The starting design is a 64-residue minibinder that lays its third strand alongside a strand of its target, a Ni,Fe-hydrogenase maturation factor from Coriobacteriia. None of these binders was made or tested; all structures and outcomes are computed.

The target: MSADSTQSSVEAPEPTGSSNEHPRSIAVICVGNKLMLDDGIGPAVYEELQARYDIPEQVTLFDVGCLSMDMLPTVHDFDMILTVDAVDGTGAEPGTVFRFAPDAMARRTGATASLHDLKLVDLFDAALLLGYEAEGLCLGMQVENPSPEVATIGLTPKVHAALPLLVETVAGELARVGSPLSPRQGSQTLDS

The starting binder: MPTDEEALEVVRRAYGDRFDLDNATILRMIVEDDAVILPVKDDNFNYIFRLSKEEFERLLREVQ

Predicted starting complex, target first:
Amino acid sequence: MSADSTQSSVEAPEPTGSSNEHPRSIAVICVGNKLMLDDGIGPAVYEELQARYDIPEQVTLFDVGCLSMDMLPTVHDFDMILTVDAVDGTGAEPGTVFRFAPDAMARRTGATASLHDLKLVDLFDAALLLGYEAEGLCLGMQVENPSPEVATIGLTPKVHAALPLLVETVAGELARVGSPLSPRQGSQTLDS
Amino acid sequence: MPTDEEALEVVRRAYGDRFDLDNATILRMIVEDDAVILPVKDDNFNYIFRLSKEEFERLLREVQ
């Protein structure tokens, strides 16, 4: 409860993180395993963003199978971390897109992930302990089947149909924070 | 056990300064060991909110 306050200055300090000509650096981390059906939603978004947009220099896309402590330097190097992942247990139909803070996802409704799996909240908790100040935001899609009995590439029909919505939501969030994506000339959305 | 409207009002008090939740609905209430997780649908965006059990109960008393 006692605060270890930082030094005060005689004059009002300038806002930290404010930039007249420096947009925030943003890591977009697309999480999941494309060999496990709907757990491939993150990788699918990564491929669509790379194919359909020119990515501004302040935005870096990552395609990762799972989060690990190896990602701590990434949290350090960016002003904002936007994760894109599957969610389950929300009560919504498959394809529904949600926004949430990193800590809201980690508990998975009381059924914990394996002790060997890193959770997003654990990564951000470690970053906080190390004094990193990256802002975190998560975009998750409610999936239908992220754990098929047999390795399966692709998405279930409802999740596949909703992929454009998730891609547009990522692009919209980047625009909201000052880093809009530009559609690549000549690229075309695949119909059905 | 709170009603969906009471749970939504708790969320509005905890997060209403940052989110426009006037037309939101609670999808479910997920109770964990130390938290309440609340997926919410809204006309603009859907959200997942997390509150500690202590904070949820404190705010719930204010709603009633």

Binder residues N46 and I48 form backbone hydrogen bonds with the target's R99, while the binder's F45 and Y47 rest against that arginine. Other side chains cover the target's F98 and F100 and reach its nearby loops.

The binder's N44 sits in a loop, with no lasting target contact. Would N44->K make the complex more or less stable? About equally stable, by prediction. The lysine finds no partner either, and the starting design remains the incumbent.

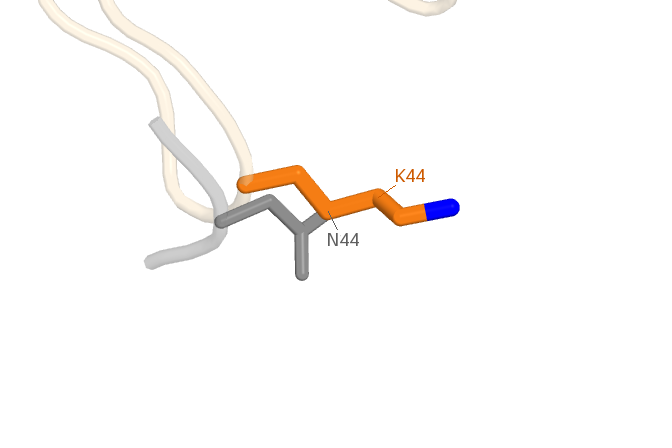
N44->K, with the old side chain gray and the new orange; target residues, blue in close-ups, are too distant to appear here. Dashes in these pictures mark polar contacts in a single prediction; the description keeps to bonds found in a majority of the models.

On the binder's third strand, R50 touches the target's A104 and lies near its like-charged R107. Does R50->H tighten or loosen the modelled complex? Neither, so the incumbent stays. The pose shifts and histidine meets the target's F100 and M105, but binder I48 leaves F100. Gains and losses may cancel.

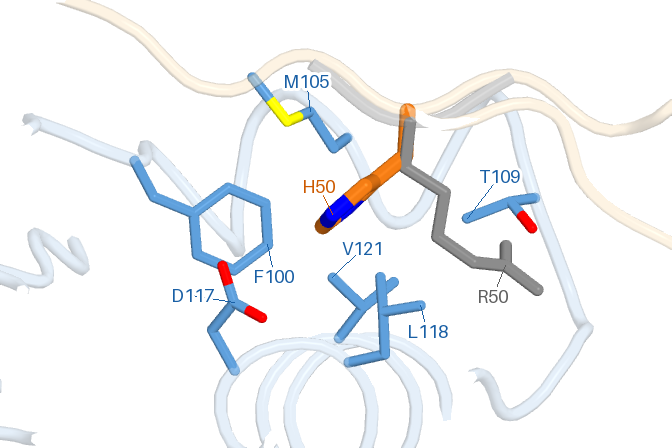
R50->H near target F100 and M105, with the old binder overlaid on the new pose.

The binder's loop residue E32 hydrogen-bonds to the target backbone at G110; its N46 does so at target V97 and touches F98. What do E32->K and N46->A do to the predicted bound state? They greatly destabilise it. No reliable pose emerges. Lost side-chain hydrogen bonds could be responsible, though neither edit can be singled out.

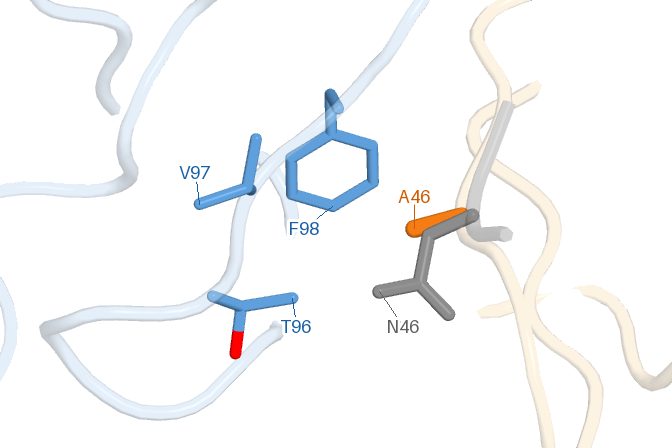
N46->A beside target T96, V97 and F98.

L27, on the binder's first strand, leans on the target's F98. Should we expect L27->Q to boost binding? No, expect a steep decline. The mutant cannot be placed with confidence, perhaps because a polar amide suits this greasy spot poorly.

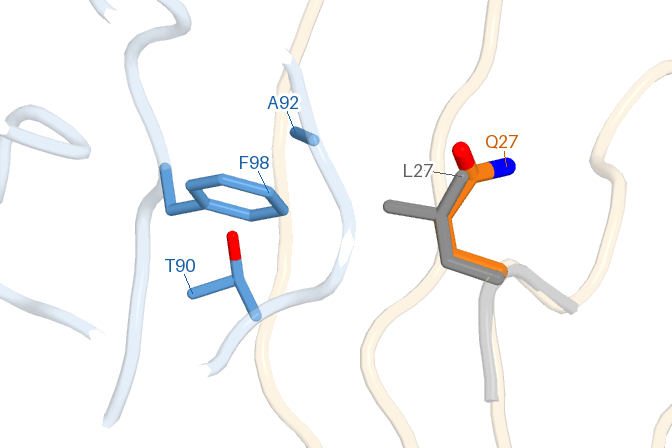
L27->Q overlaid on the earlier pose, near target T90, A92 and F98.

Its neighbour I26 has no steady hold on the target. Where does the I26->V mutant land relative to the incumbent? Above it in the prediction, so the edit is kept. The smaller valine makes no steady contact either, leaving the gain unexplained.

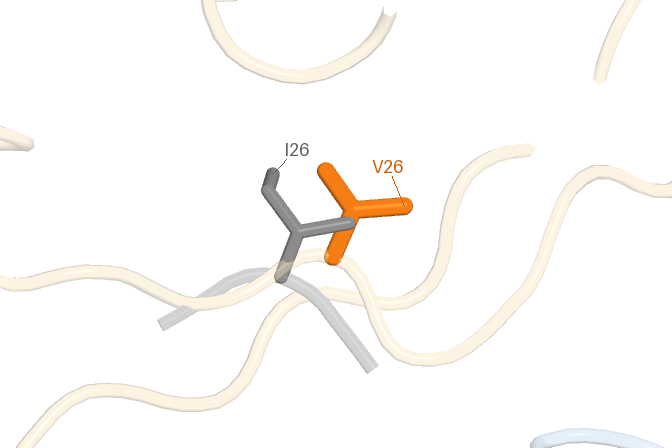
I26->V, with no target residue close enough to draw.

R18, in the binder's first helix, is free of the target, while P39 on its second strand touches target T90. Would R18->E and P39->I make the modelled complex more or less stable? Much less stable. Isoleucine reaches the target's F98, but the pose shifts, pulling binder L27 off target A92 and F98, and binder R28 off T90. Either edit could be the cause.

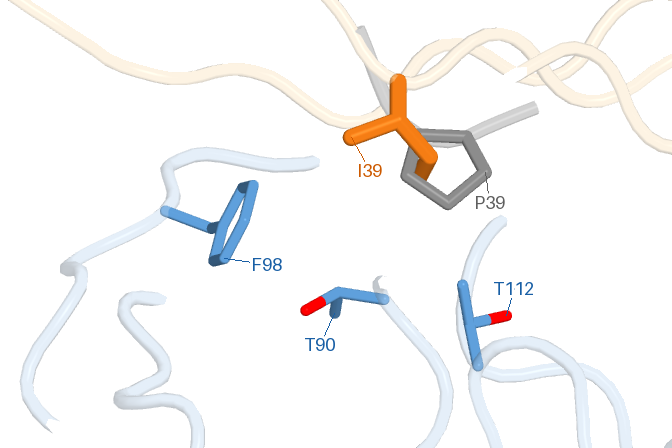
P39->I with target T90, F98 and T112.

The binder's A14 (first helix) and L51 (third strand) lack steady target contacts. Do A14->K and L51->F, together with P39->I beside target T90, tighten or loosen the computed complex? They tighten it, and all three carry forward.

In a shifted pose, K14 forms a salt bridge with target D103, I39 touches target T90 and F98, and F51 finds no partner. Binder Y15 now hydrogen-bonds to D103 and binder F19 meets target F100 and L137, although the binder's L27 and R28 lose contacts. Recruiting the helix and its adjoining loop plausibly helps. Since P39->I is tolerated here, R18->E looks the likelier source of the previous decline.

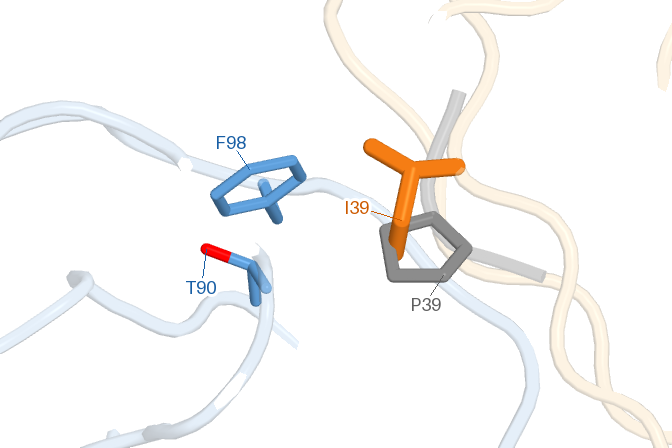
P39->I with target T90 and F98.

V11 in the binder's first helix and F49 on its third strand also make no steady target contact. How do V11->A and F49->L affect the predicted bound state? They stabilise it, giving a new incumbent. Neither smaller side chain engages the target, so contacts don't explain why.

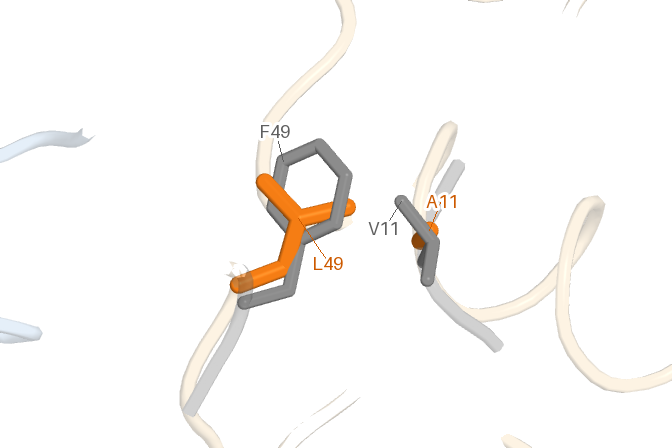
V11->A and F49->L, with no target residue in drawing range.

Binder R18 now hydrogen-bonds to the backbone of target G136, and binder I48 nestles among target V87, F98 and F100. Should R18->Q with I48->V boost binding? No, expect a large drop. Glutamine keeps the hydrogen bond, while valine keeps the strand pairing but trades V87 for target T112. Lost charge or a less snug hydrophobic fit could be to blame.

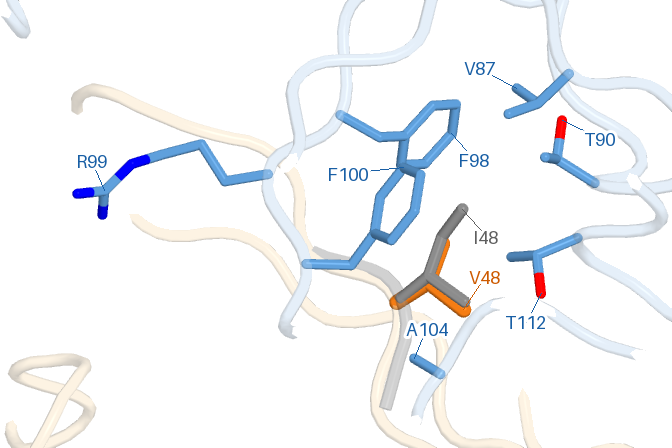
I48->V among target V87, F98, F100 and T112.

Next to R18 and its bond to target G136, the binder's loop residue F19 lies against target R99, F100 and L137. Where does a mutant with R18->M and F19->S land? Far below the incumbent, as computed. Methionine touches target F100 and A101 but loses the hydrogen bond, and serine holds nothing, probably being too small and polar to replace the ring.

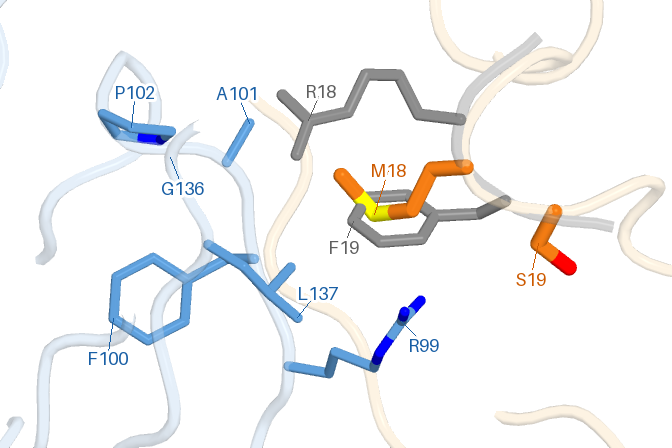
R18->M and F19->S near target F100, A101, G136 and L137.

The binder's K14 pairs with target D103, its first-strand R28 touches target G91, and its loop residue F45 spans target R99 and R176. Would K14->R, R28->H and F45->A leave the complex more or less stable? Far less, the model predicts. D103 loses both its salt bridge and its bond to binder Y15, histidine only grazes target T90, and alanine keeps just R99. Positive charge alone apparently cannot secure D103.

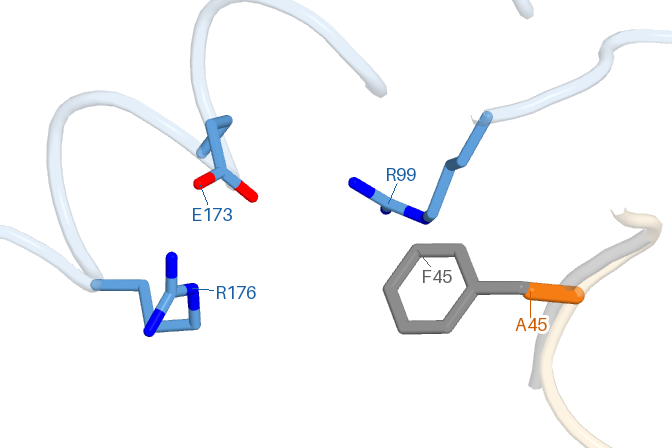
F45->A beside target R99, E173 and R176.

Back at the target's V87, F98 and F100, does the binder edit I48->Y tighten or loosen the modelled complex? It loosens it. Tyrosine retains the strand pairing and both phenylalanines and adds target T90 and A104, but loses V87. Valine lost that contact too, suggesting that isoleucine's shape fits particularly well.

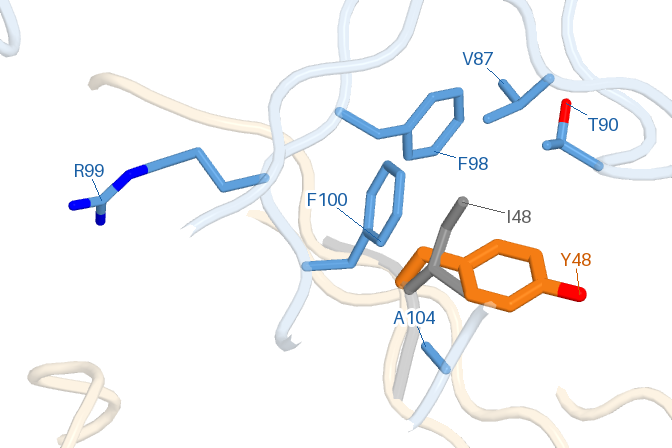
I48->Y among target V87, T90, F98, F100 and A104.

Binder F19 covers target R99, F100 and L137, binder F45 covers R99 and R176, and binder R50 touches A104. What do F19->Y, F45->Y and R50->N do to the computed bound state? They strongly destabilise it. Y19 merely brushes its patch and Y45 loses R176. N50 keeps A104 and bonds to the backbone of target D103, but binder Y15 loses its own bond to D103. The added hydroxyls may disturb ring packing.

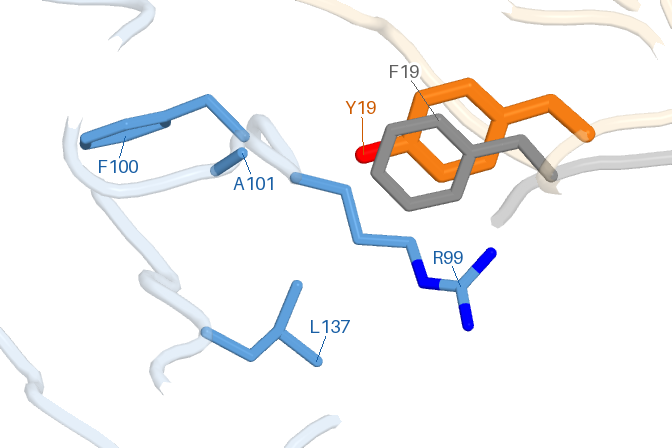
F19->Y beside target R99, F100, A101 and L137.

Beside F45 and the two target arginines it touches, binder N46 holds target V97, F98 and R99. Should we expect a boost from F45->L and N46->M? No, a sharp fall is predicted. The pose becomes uncertain, possibly because removing a ring and an amide together unsettles this end of the paired strand.

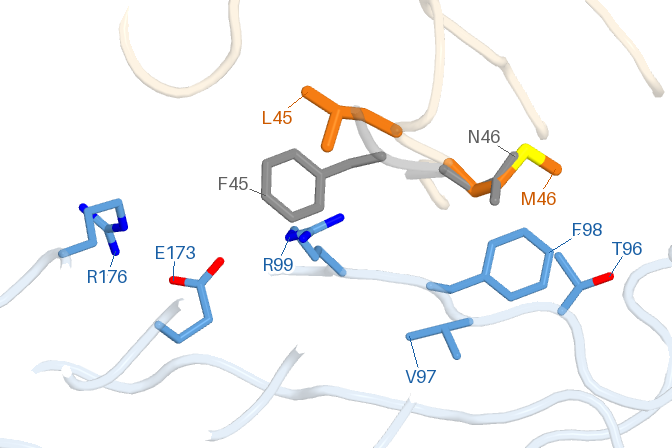
F45->L and N46->M near target V97, F98, R99 and R176.

On the binder's first two strands, R28 touches target G91, I30 skims target G89 and T90, and I39 rests on target F98. Where do R28->Y, I30->Y and I39->L put the mutant? Below the incumbent, by prediction. Leucine touches T90 and F98, but Y28 has no steady partner and Y30 only brushes G89. The rings seem to add bulk without useful packing.

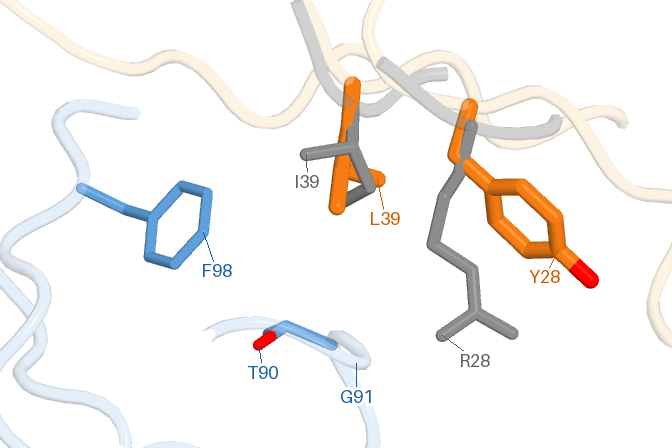
I39->L and R28->Y near target T90, G91 and F98.

The binder's Y15 and R18 hydrogen-bond to target D103 and G136 respectively, and its R28 meets target G91. Would Y15->E, R18->T and R28->K make the modelled complex more or less stable? Much less stable. Glutamate puts a negative charge near D103, threonine loses contact, and lysine only skims the target's G89 to G91. Repulsion and two missing hydrogen bonds are plausible causes.

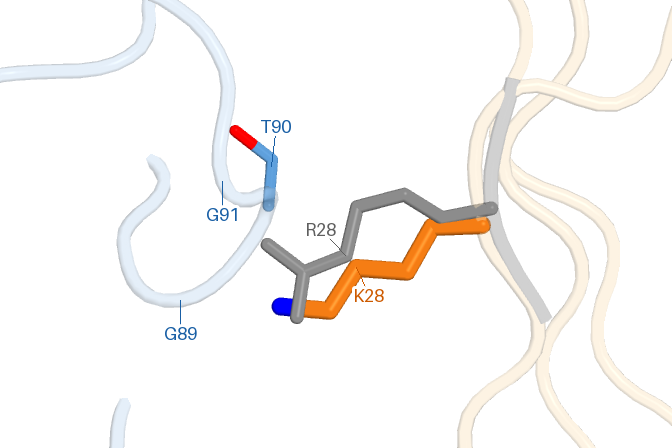
R28->K beside target G89, T90 and G91.

Does F45->K alone, replacing the binder's ring against target R99 and R176, tighten or loosen the computed complex? It loosens it severely, leaving no dependable pose. Lysine gives up the flat aromatic face and is probably repelled by both arginines.

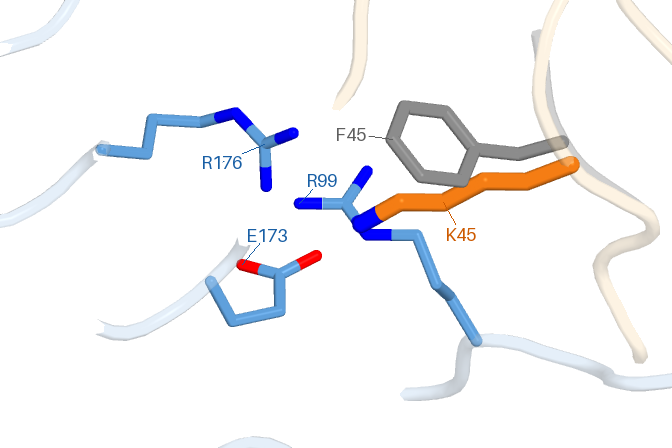
F45->K overlaid on the earlier pose, near target R99, E173 and R176.

How do the binder edits R28->E, at the contact with target G91, and F45->Y, against those same arginines, affect the predicted bound state? They greatly destabilise it. Glutamate scarcely reaches target T90. Tyrosine keeps R99 and hydrogen-bonds to target E173, but again loses R176. That may be a poor trade, though the charge reversal could matter too.

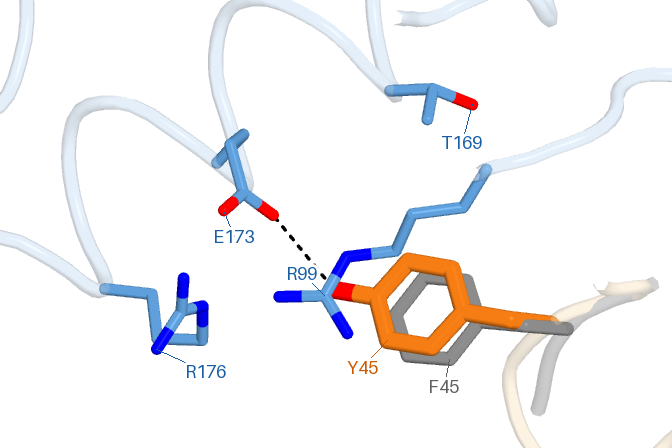
F45->Y with target R99, T169, E173 and R176.

The best design overall carries V11->A, A14->K, I26->V, P39->I, F49->L and L51->F. It is predicted to bind far better than the start, with a confidently modelled interface.

Its sequence: MPTDEEALEVARRKYGDRFDLDNATVLRMIVEDDAVILIVKDDNFNYILRFSKEEFERLLREVQ

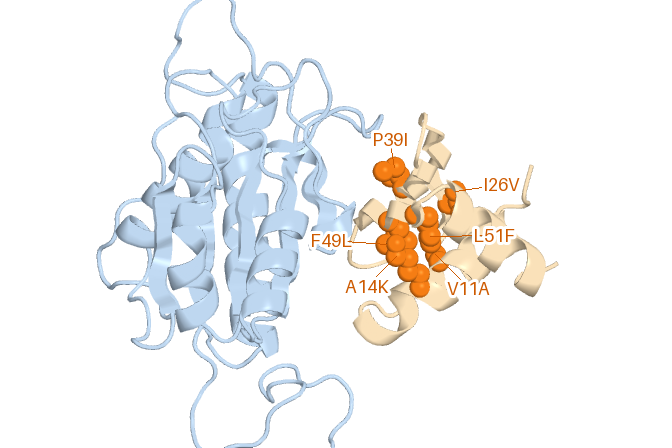
The final complex, with the target pale blue, the binder pale orange and side chains that differ from the start as orange spheres.

What does this target want? The predictions favor a binder strand paired with the target's R99 backbone, with asparagine at binder position 46 and isoleucine at 48 to fit target V87, F98 and F100. They favor phenylalanine at binder 45, against target R99 and R176, and at binder 19, against target F100 and L137, plus a hydrophobic side chain at binder 39. On the binder's helix, K14 and Y15 engage target D103, and R18 reaches the target backbone at G136. Many of these preferences rest on combined edits and remain tentative.

Single edits argue against lysine at binder 45, tyrosine at 48 and, in the starting pose, glutamine at 27. Less directly, the predictions discourage acidic residues at binder 15 and 18, and swapping either interface phenylalanine for tyrosine or something smaller.